# Editing a nanobody against ribosomal protein L7AE

The target is the large-subunit ribosomal protein L7AE from Eubacteriales.

Target sequence: MSGSVFHLLGLSQRAGKTVSGDFAVRENIIKGKVKLLIIAADTSERIKQEYIRIGQSKKVTTKIAFTKHELGSALGKSPRAAVAIMDPNFARGIESLLEGGEA

Starting nanobody, numbered sequentially along the chain: EVQLVESGGGVVQPGGSLRLSCAASGFTSRILGLHWVRQAPGKGPEWVSSIIVILDLTLYADSVKGRFTISRDNSKNTLYLQMNSLRPEDTALYYCARTDIDSKYYFDVFGGFDYSSQGTLVTVSS

Predicted complex (target, then binder):
């Protein structure tokens, strides 16, 4: 099921509903626009905790999953420490697939 | 061998309706998603709508929400797009596409579909 998550991430990117890159992710969380935050598991512990703290302050559903390379590849970009989903329907779909396929 | 054949395109006045169909044949693989994509003259492909089959989740581009409805009939192996309240900017070549659960296209290939049809033209004009 991880392939299904990556497909939905790619579709979300095509739909203009995905933000990645540290500044863009942080700014959209602060603006209350983020529906799901995914943090790459191979991100440093310090940076994971920063993303978790910011997400919690805005009550954003936050998941740790995949590697930076995998997240970047799903979006057609270089490795990404975090990916923010801006649309509630895409977020719900991605979250459901993550929960069904979590190890 | 998977084949996707679409139909239902045509010329319609603004405010009108059309129903597109996409018949699939030749496969037994588990489906992840079924999609409609459109391409206006001189522009790149624009994603329109999807069904994520394993979740029974429908998704729509903002430009078509509330006007278009995606559905499928498993007994006929057919995907539909009901298009209501059509506008001139909906004029495009519409094609259907499919992704499978074990797709190699999920992350390294922009375009992202295992199979796609050739397209049916929808023209919305007075």
């Amino acid at each position: 099921m991880s392939g299904s998550v990556f497909h939905l991430l790619g579709l979300s990117q095509r739909a203009g509903k995905t933000v990645s890159g540290d500044f863009a992710v942080r700014e959209n969380i602060i603006k209350g626009k983020v529906k799901l935050l995914i943090i790459a598991a191979d991100t440093s512990e310090r940076i994971k905790q920063e993303y978790i703290r910011i997400g919690q302050s805005k009550k954003v559903t936050t998941k740790i999953a995949f590697t930076k390379h995998e997240l970047g590849s799903a979006l057609g970009k270089s490795p990404r420490a975090a990916v923010a989903i801006m649309d509630p329907n895409f977020a719900r779909g991605i979250e459901s697939l993550l929960e069904g396929g979590e190890a | 061998e998977v084949q996707l054949v679409e139909s239902g395109g045509g010329v319609v006045q603004p405010g009108g309706s059309l129903r597109l169909s996409c018949a699939a044949s030749g496969f037994t693989s588990r489906i992840l998603g079924l999609h409609w994509v459109r391409q206006a003259p001189g522009k790149g492909p624009e994603w329109v709508s999807s069904i994520i089959v394993i979740l029974d989740l429908t998704l729509y581009a903002d430009s078509v929400k509330g006007r278009f409805t995606i559905s499928r009939d498993n007994s006929k192996n057919t995907l539909y797009l009901q298009m209501n309240s059509l506008r001139p900017e909906d004029t495009a070549l519409y094609y259907c596409a499919r992704t499978d659960i074990d797709s190699k296209y999920y992350f390294d290939v922009f375009g992202g579909f295992d199979y796609s049809s050739q397209g049916t033209l929808v023209t919305v004009s007075s």

Every structure and outcome here is a prediction from a structural model, plausible but unverified by experiment.

## CDR2 and the target's C-terminal helix

The first step pairs I54W, in the nanobody's CDR2 loop, with F113Q, in CDR3, and predicted binding is weaker. Trp54 rests against target Leu97 just as Ile54 did, and neither residue at 113 keeps a steady contact with the target. The nanobody shifts, however, so that its Leu55 leaves target Ser96 and its Phe107 leaves target Phe6. The bulky tryptophan may be crowding its neighbours, but either edit could be responsible. The starting sequence remains the working design.

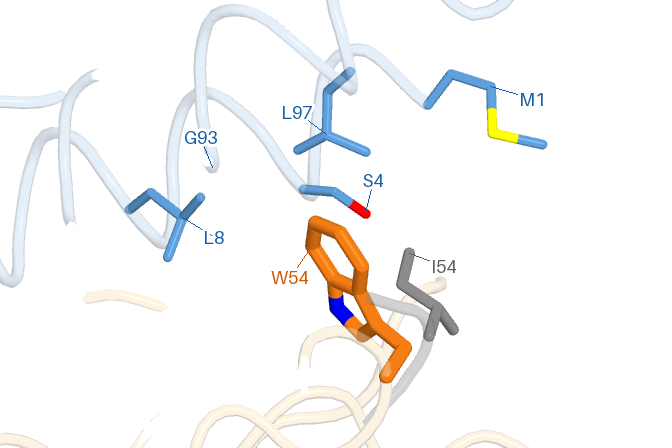
I54W beside target Ser4, Leu8, Gly93 and Leu97, with the old side chain in gray, the new one in orange and target residues in blue. These views use one predicted model apiece and draw its polar contacts as dashes; only those that persist from model to model count as bonds in the text.

Next comes S50L, at the base of CDR2, and the modelled interaction gets weaker. Ser50 only grazes target Leu11, and with leucine in its place the nanobody cannot be reliably positioned on the target. Two leucines would be a natural chemical match, so the likelier problem is a lack of room.

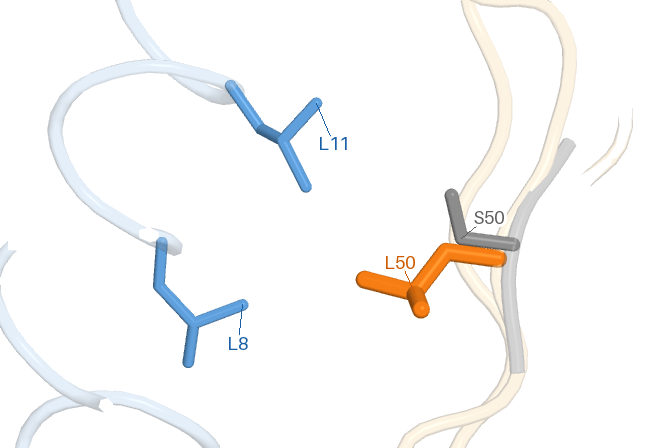
S50L with target Leu8 and Leu11.

L55T, at the tip of CDR2, weakens predicted binding. Leu55 lies along the target's C-terminal helix, against Gly93, Ser96 and Leu97, whereas the threonine variant has no dependable placement. A glycine leaves a shallow hollow on a helix, which leucine can fill and the shorter, more polar threonine probably cannot.

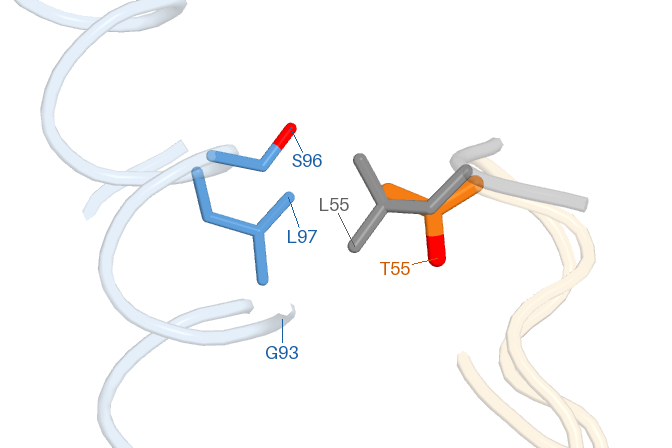
L55T with target Gly93, Ser96 and Leu97.

With L55Q at the same position, the modelled interaction is again weaker. Gln55 still touches target Gly93 and Leu97 and adds a hydrogen bond to the Gly93 backbone. It gives up target Ser96, though, and the nanobody's Ile54 comes away from Leu97. Together, the two substitutions suggest that this patch prefers leucine's shape and nonpolar surface, even when the alternative offers a hydrogen bond.

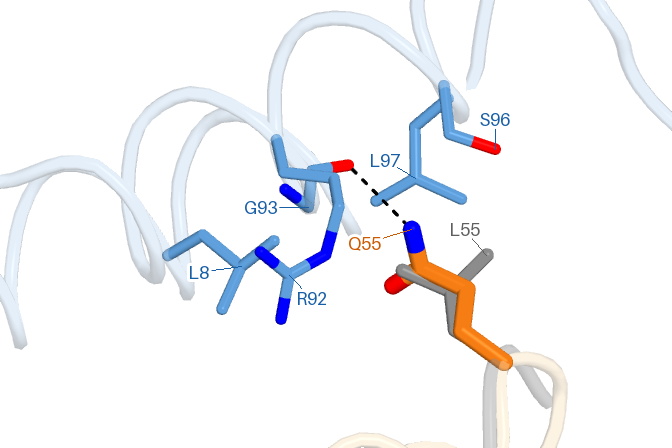
L55Q among target Arg92, Gly93, Ser96 and Leu97.

## CDR3 and the target's N-terminal helix

Two CDR3 edits, Y106F and G111Y, together leave predicted binding about the same. Tyr106 sat against target Gly3 and Phe6, while Phe106, in a shifted pose, lies farther along that helix on His7, Gly10 and Leu11. Tyr111 forms a hydrogen bond to target Arg14, where glycine had no lasting contact, and the nanobody's Tyr105 reaches target Ser73.

Elsewhere, the nanobody's Trp47, Leu55 and Leu59 lose touch with target Phe90, Ser96 and Asn89, respectively. The gains and losses appear to cancel, and neither edit is kept.

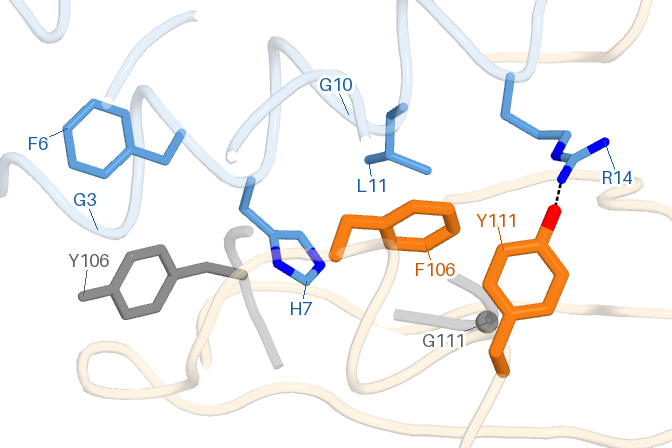
Y106F and G111Y with target Gly3, Phe6, His7, Gly10, Leu11 and Arg14.

The following step is G111D alone, and predicted binding is stronger. Like the glycine before it, Asp111 has no steady partner on the target, but the pose changes. The nanobody's Tyr105 gains target Phe6 and Ala74, its Phe107 trades target Phe6 for Gly76, and its Tyr106 leaves target Gly3.

Aspartate is less flexible than glycine and may steer the loop into a better shape. Its negative charge may also suit the nearby target Arg14, although no stable salt bridge joins them. G111D enters the working design.

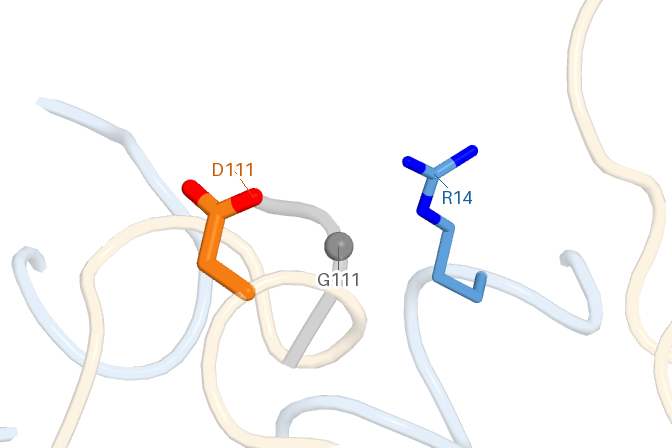
G111D with target Arg14.

## Around target Leu8, Leu11 and Arg14

Back at the base of CDR2, S50W makes the modelled interaction much weaker. Where Ser50 lightly brushed target Leu11, tryptophan leaves the complex without a trustworthy arrangement. Both larger hydrophobic residues tried here have now had that effect, which suggests that the position needs to stay small.

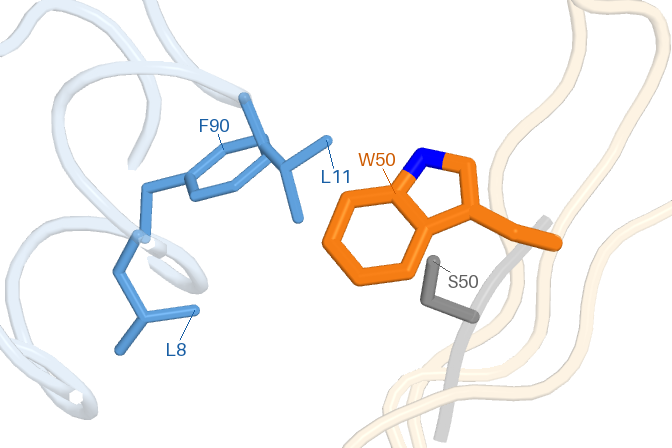
S50W with target Leu8, Leu11 and Phe90.

Combining I52R in CDR2 with D108L in CDR3 gives much weaker predicted binding. In the working design, Ile52 nestles against target Leu8 and Asp108 forms a salt bridge with target Arg14. The variant cannot be placed with confidence, so its contacts are unknown. One edit brings a charge to a hydrophobic contact and the other removes the charge from an ion pair. Either could be costly, and this step cannot separate them.

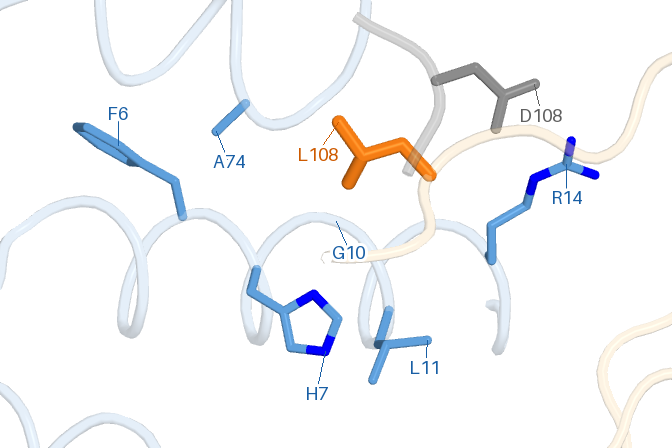
D108L, with the variant laid onto the earlier design's pose, near target Phe6, His7, Gly10, Leu11 and Arg14.

When Y105K and D108E are made together in CDR3, the modelled interaction gets weaker. Tyr105 lay against target Phe6, Ser73 and Ala74 and hydrogen-bonded to the backbone of the latter two, but Lys105 holds on to none of them. Glu108 keeps the negative charge yet loses the salt bridge to target Arg14.

The nanobody's Tyr106 returns to target Gly3 and Phe6, while its Phe107 leaves target Gly76. Glutamate may be too long for the ion pair, or the lysine may have unsettled the whole loop.

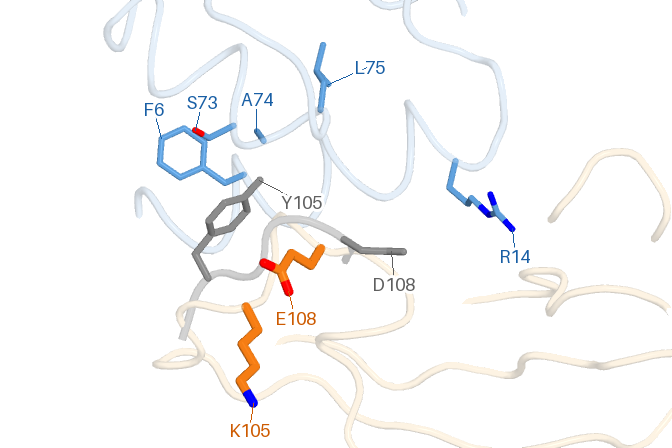
Y105K and D108E with target Phe6, Arg14, Ser73 and Ala74.

Reversing the charge with D108K alone also weakens predicted binding. The salt bridge to target Arg14 disappears, Lys108 finds no steady replacement, and the nanobody's Tyr105 slips off target Ala74. Because this edit stands alone, it is the clearest sign that Asp108 matters, most likely through its pairing with the arginine.

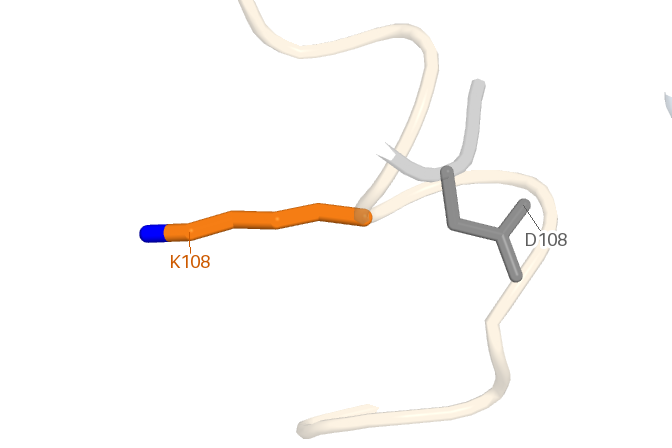
D108K, with the old binder laid onto the new pose and no target residue near enough to draw.

## Along CDR3, from target His7 to Gly76

F113I, near the end of CDR3, makes the modelled interaction weaker. Phe113 only skims target His7 and Leu11, and Ile113 has no lasting contact. More is lost along the loop, where Tyr105 parts from target Phe6 and Ala74, and Val109 from target Gly10. Phe113 may therefore serve mainly as a support that holds other CDR3 residues in place.

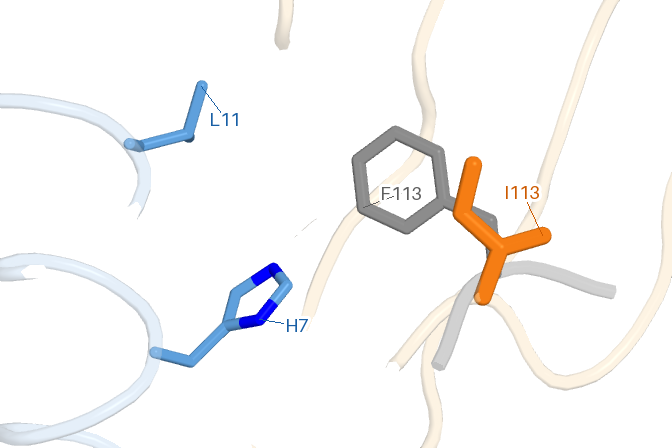
F113I with target His7 and Leu11.

With F113M instead, predicted binding is essentially unchanged. Met113 keeps the same light touch on target His7 and Leu11, and the nanobody's Val109 picks up a contact with that histidine. An aromatic ring seems unnecessary here: a long, flexible, nonpolar chain may fill the space in a way that the shorter, branched isoleucine cannot. The working design keeps Phe113.

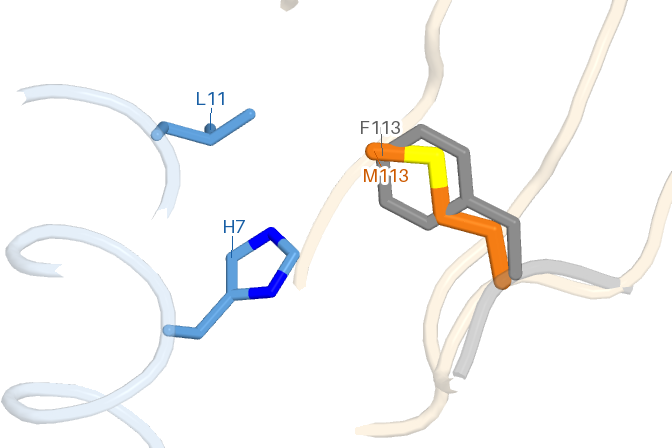
F113M with target His7 and Leu11.

The next step joins Y105I with F107Y, and the modelled interaction gets stronger. Ile105 stays on target Phe6 but gives up the tyrosine's packing and hydrogen bonds at Ser73 and Ala74. Phe107 touched target Ser73 and Gly76, whereas Tyr107 rests on Gly76 and forms a backbone-to-backbone hydrogen bond with it. In the nanobody's framework, the backbone of Pro45 gains a hydrogen bond to target Arg14.

The new bonds use the nanobody's main chain, so the benefit may come from how it is seated more than from the added hydroxyl. Neither edit can claim the credit alone, and both are carried forward.

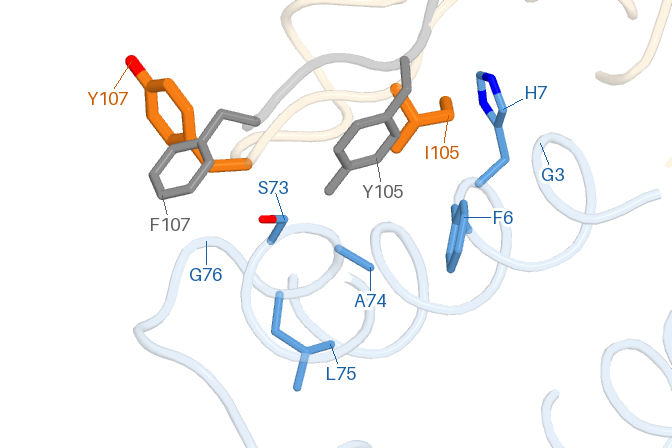
Y105I and F107Y with target Phe6, Ser73, Ala74 and Gly76.

After D100G, near the start of CDR3, predicted binding is much weaker. Neither Asp100 nor Gly100 makes steady contact with the target, so the contacts do not explain the result. One possibility is that aspartate helps set the loop's shape and glycine leaves it too mobile.

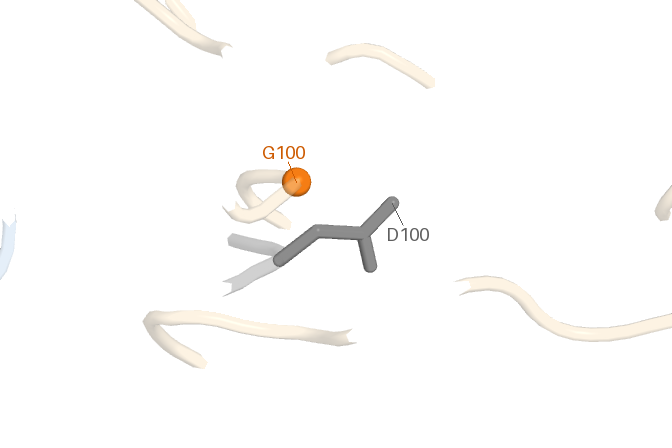
D100G, with no target residue near enough to draw.

## The patches at target Leu97, Phe6 and Phe90

In CDR1, L32F strengthens predicted binding. Leu32 sat against target Ser4 and His7, and Phe32 keeps both while also reaching Leu97. The larger ring thus spans the target's N-terminal and C-terminal helices, plausibly covering hydrophobic surface that leucine could not reach. L32F joins the working design.

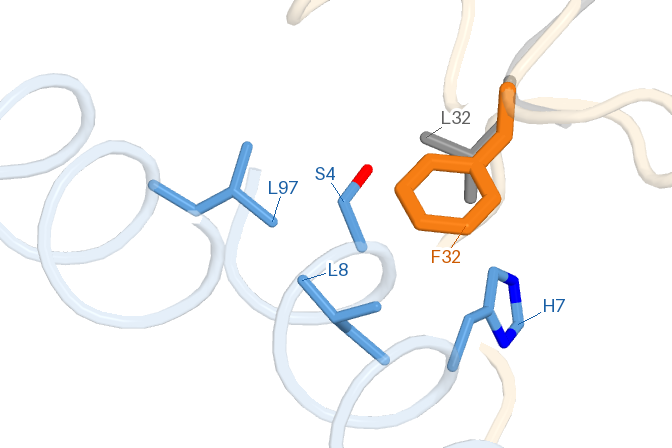
L32F with target Ser4, His7, Leu8 and Leu97.

I105P returns to CDR3, and the modelled interaction gets weaker. In the current working design, Ile105 touches target Glu70, Ser73 and Ala74 as well as Phe6, linking two helices. Pro105 meets only target Gly3 and Phe6. Its compact ring and restricted backbone probably keep it from spanning the same gap.

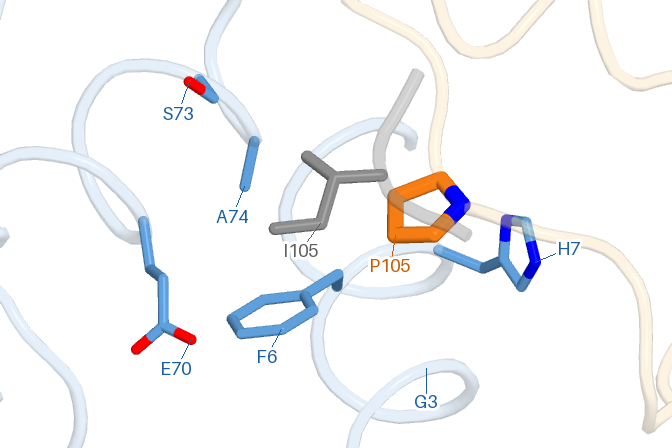
I105P with target Gly3, Phe6, Glu70, Ser73 and Ala74.

On the strand leaving CDR2, L59T makes predicted binding much weaker. Leu59 leans on target Asn89 and Phe90, and with threonine there the nanobody finds no convincing position on the target. A short, polar side chain likely covers the phenylalanine poorly, and the size of the loss suggests that Leu59 is an important anchor.

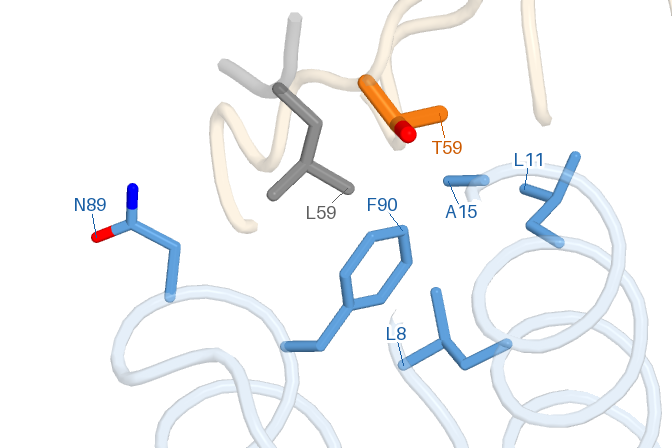
L59T with target Leu11, Ala15, Asn89 and Phe90.

## The interface as a whole

The best design carries L32F, Y105I, F107Y and G111D. Its predicted binding is much stronger than that of the starting nanobody, and its interface is modelled with confidence.

Final sequence: EVQLVESGGGVVQPGGSLRLSCAASGFTSRIFGLHWVRQAPGKGPEWVSSIIVILDLTLYADSVKGRFTISRDNSKNTLYLQMNSLRPEDTALYYCARTDIDSKIYYDVFDGFDYSSQGTLVTVSS

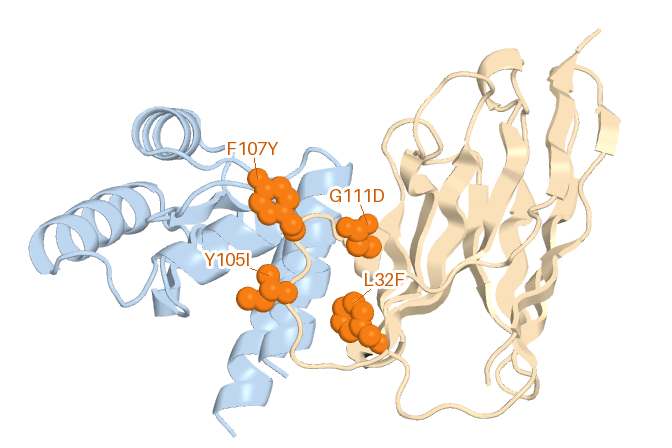
The final complex, with the target in pale blue, the nanobody in pale orange and the side chains that differ from the start as orange spheres.

The predictions favor a binder that covers the target's N-terminal and C-terminal helices with well-fitted hydrophobic side chains. The nanobody's Phe32 reaches from target Ser4 and His7 to Leu97, its Leu55 lies over target Gly93 and Leu97, and its Leu59 covers target Asn89 and Phe90. Trp47, Ile52 and Ile54 complete this face of the nanobody, meeting target Leu11, Leu8 and Leu97, respectively, though no step isolates their contributions.

In CDR3, the predictions favor aspartate at 108 to pair with target Arg14, and Ile105 together with Tyr107 to engage target Phe6, the helix around Ala74 and the backbone of Gly76. Nanobody positions with little direct contact matter too: aspartate is preferred over glycine at both 100 and 111, and phenylalanine or methionine serves at 113.

The changes to avoid, because they weaken predicted binding, are bulk at nanobody position 50, polar replacements for Leu55 or Leu59, glycine at 100, proline at 105, a positive charge at 108 and isoleucine at 113. Arginine at 52, tryptophan at 54 and lysine at 105 are also suspect, although each appears only alongside another edit.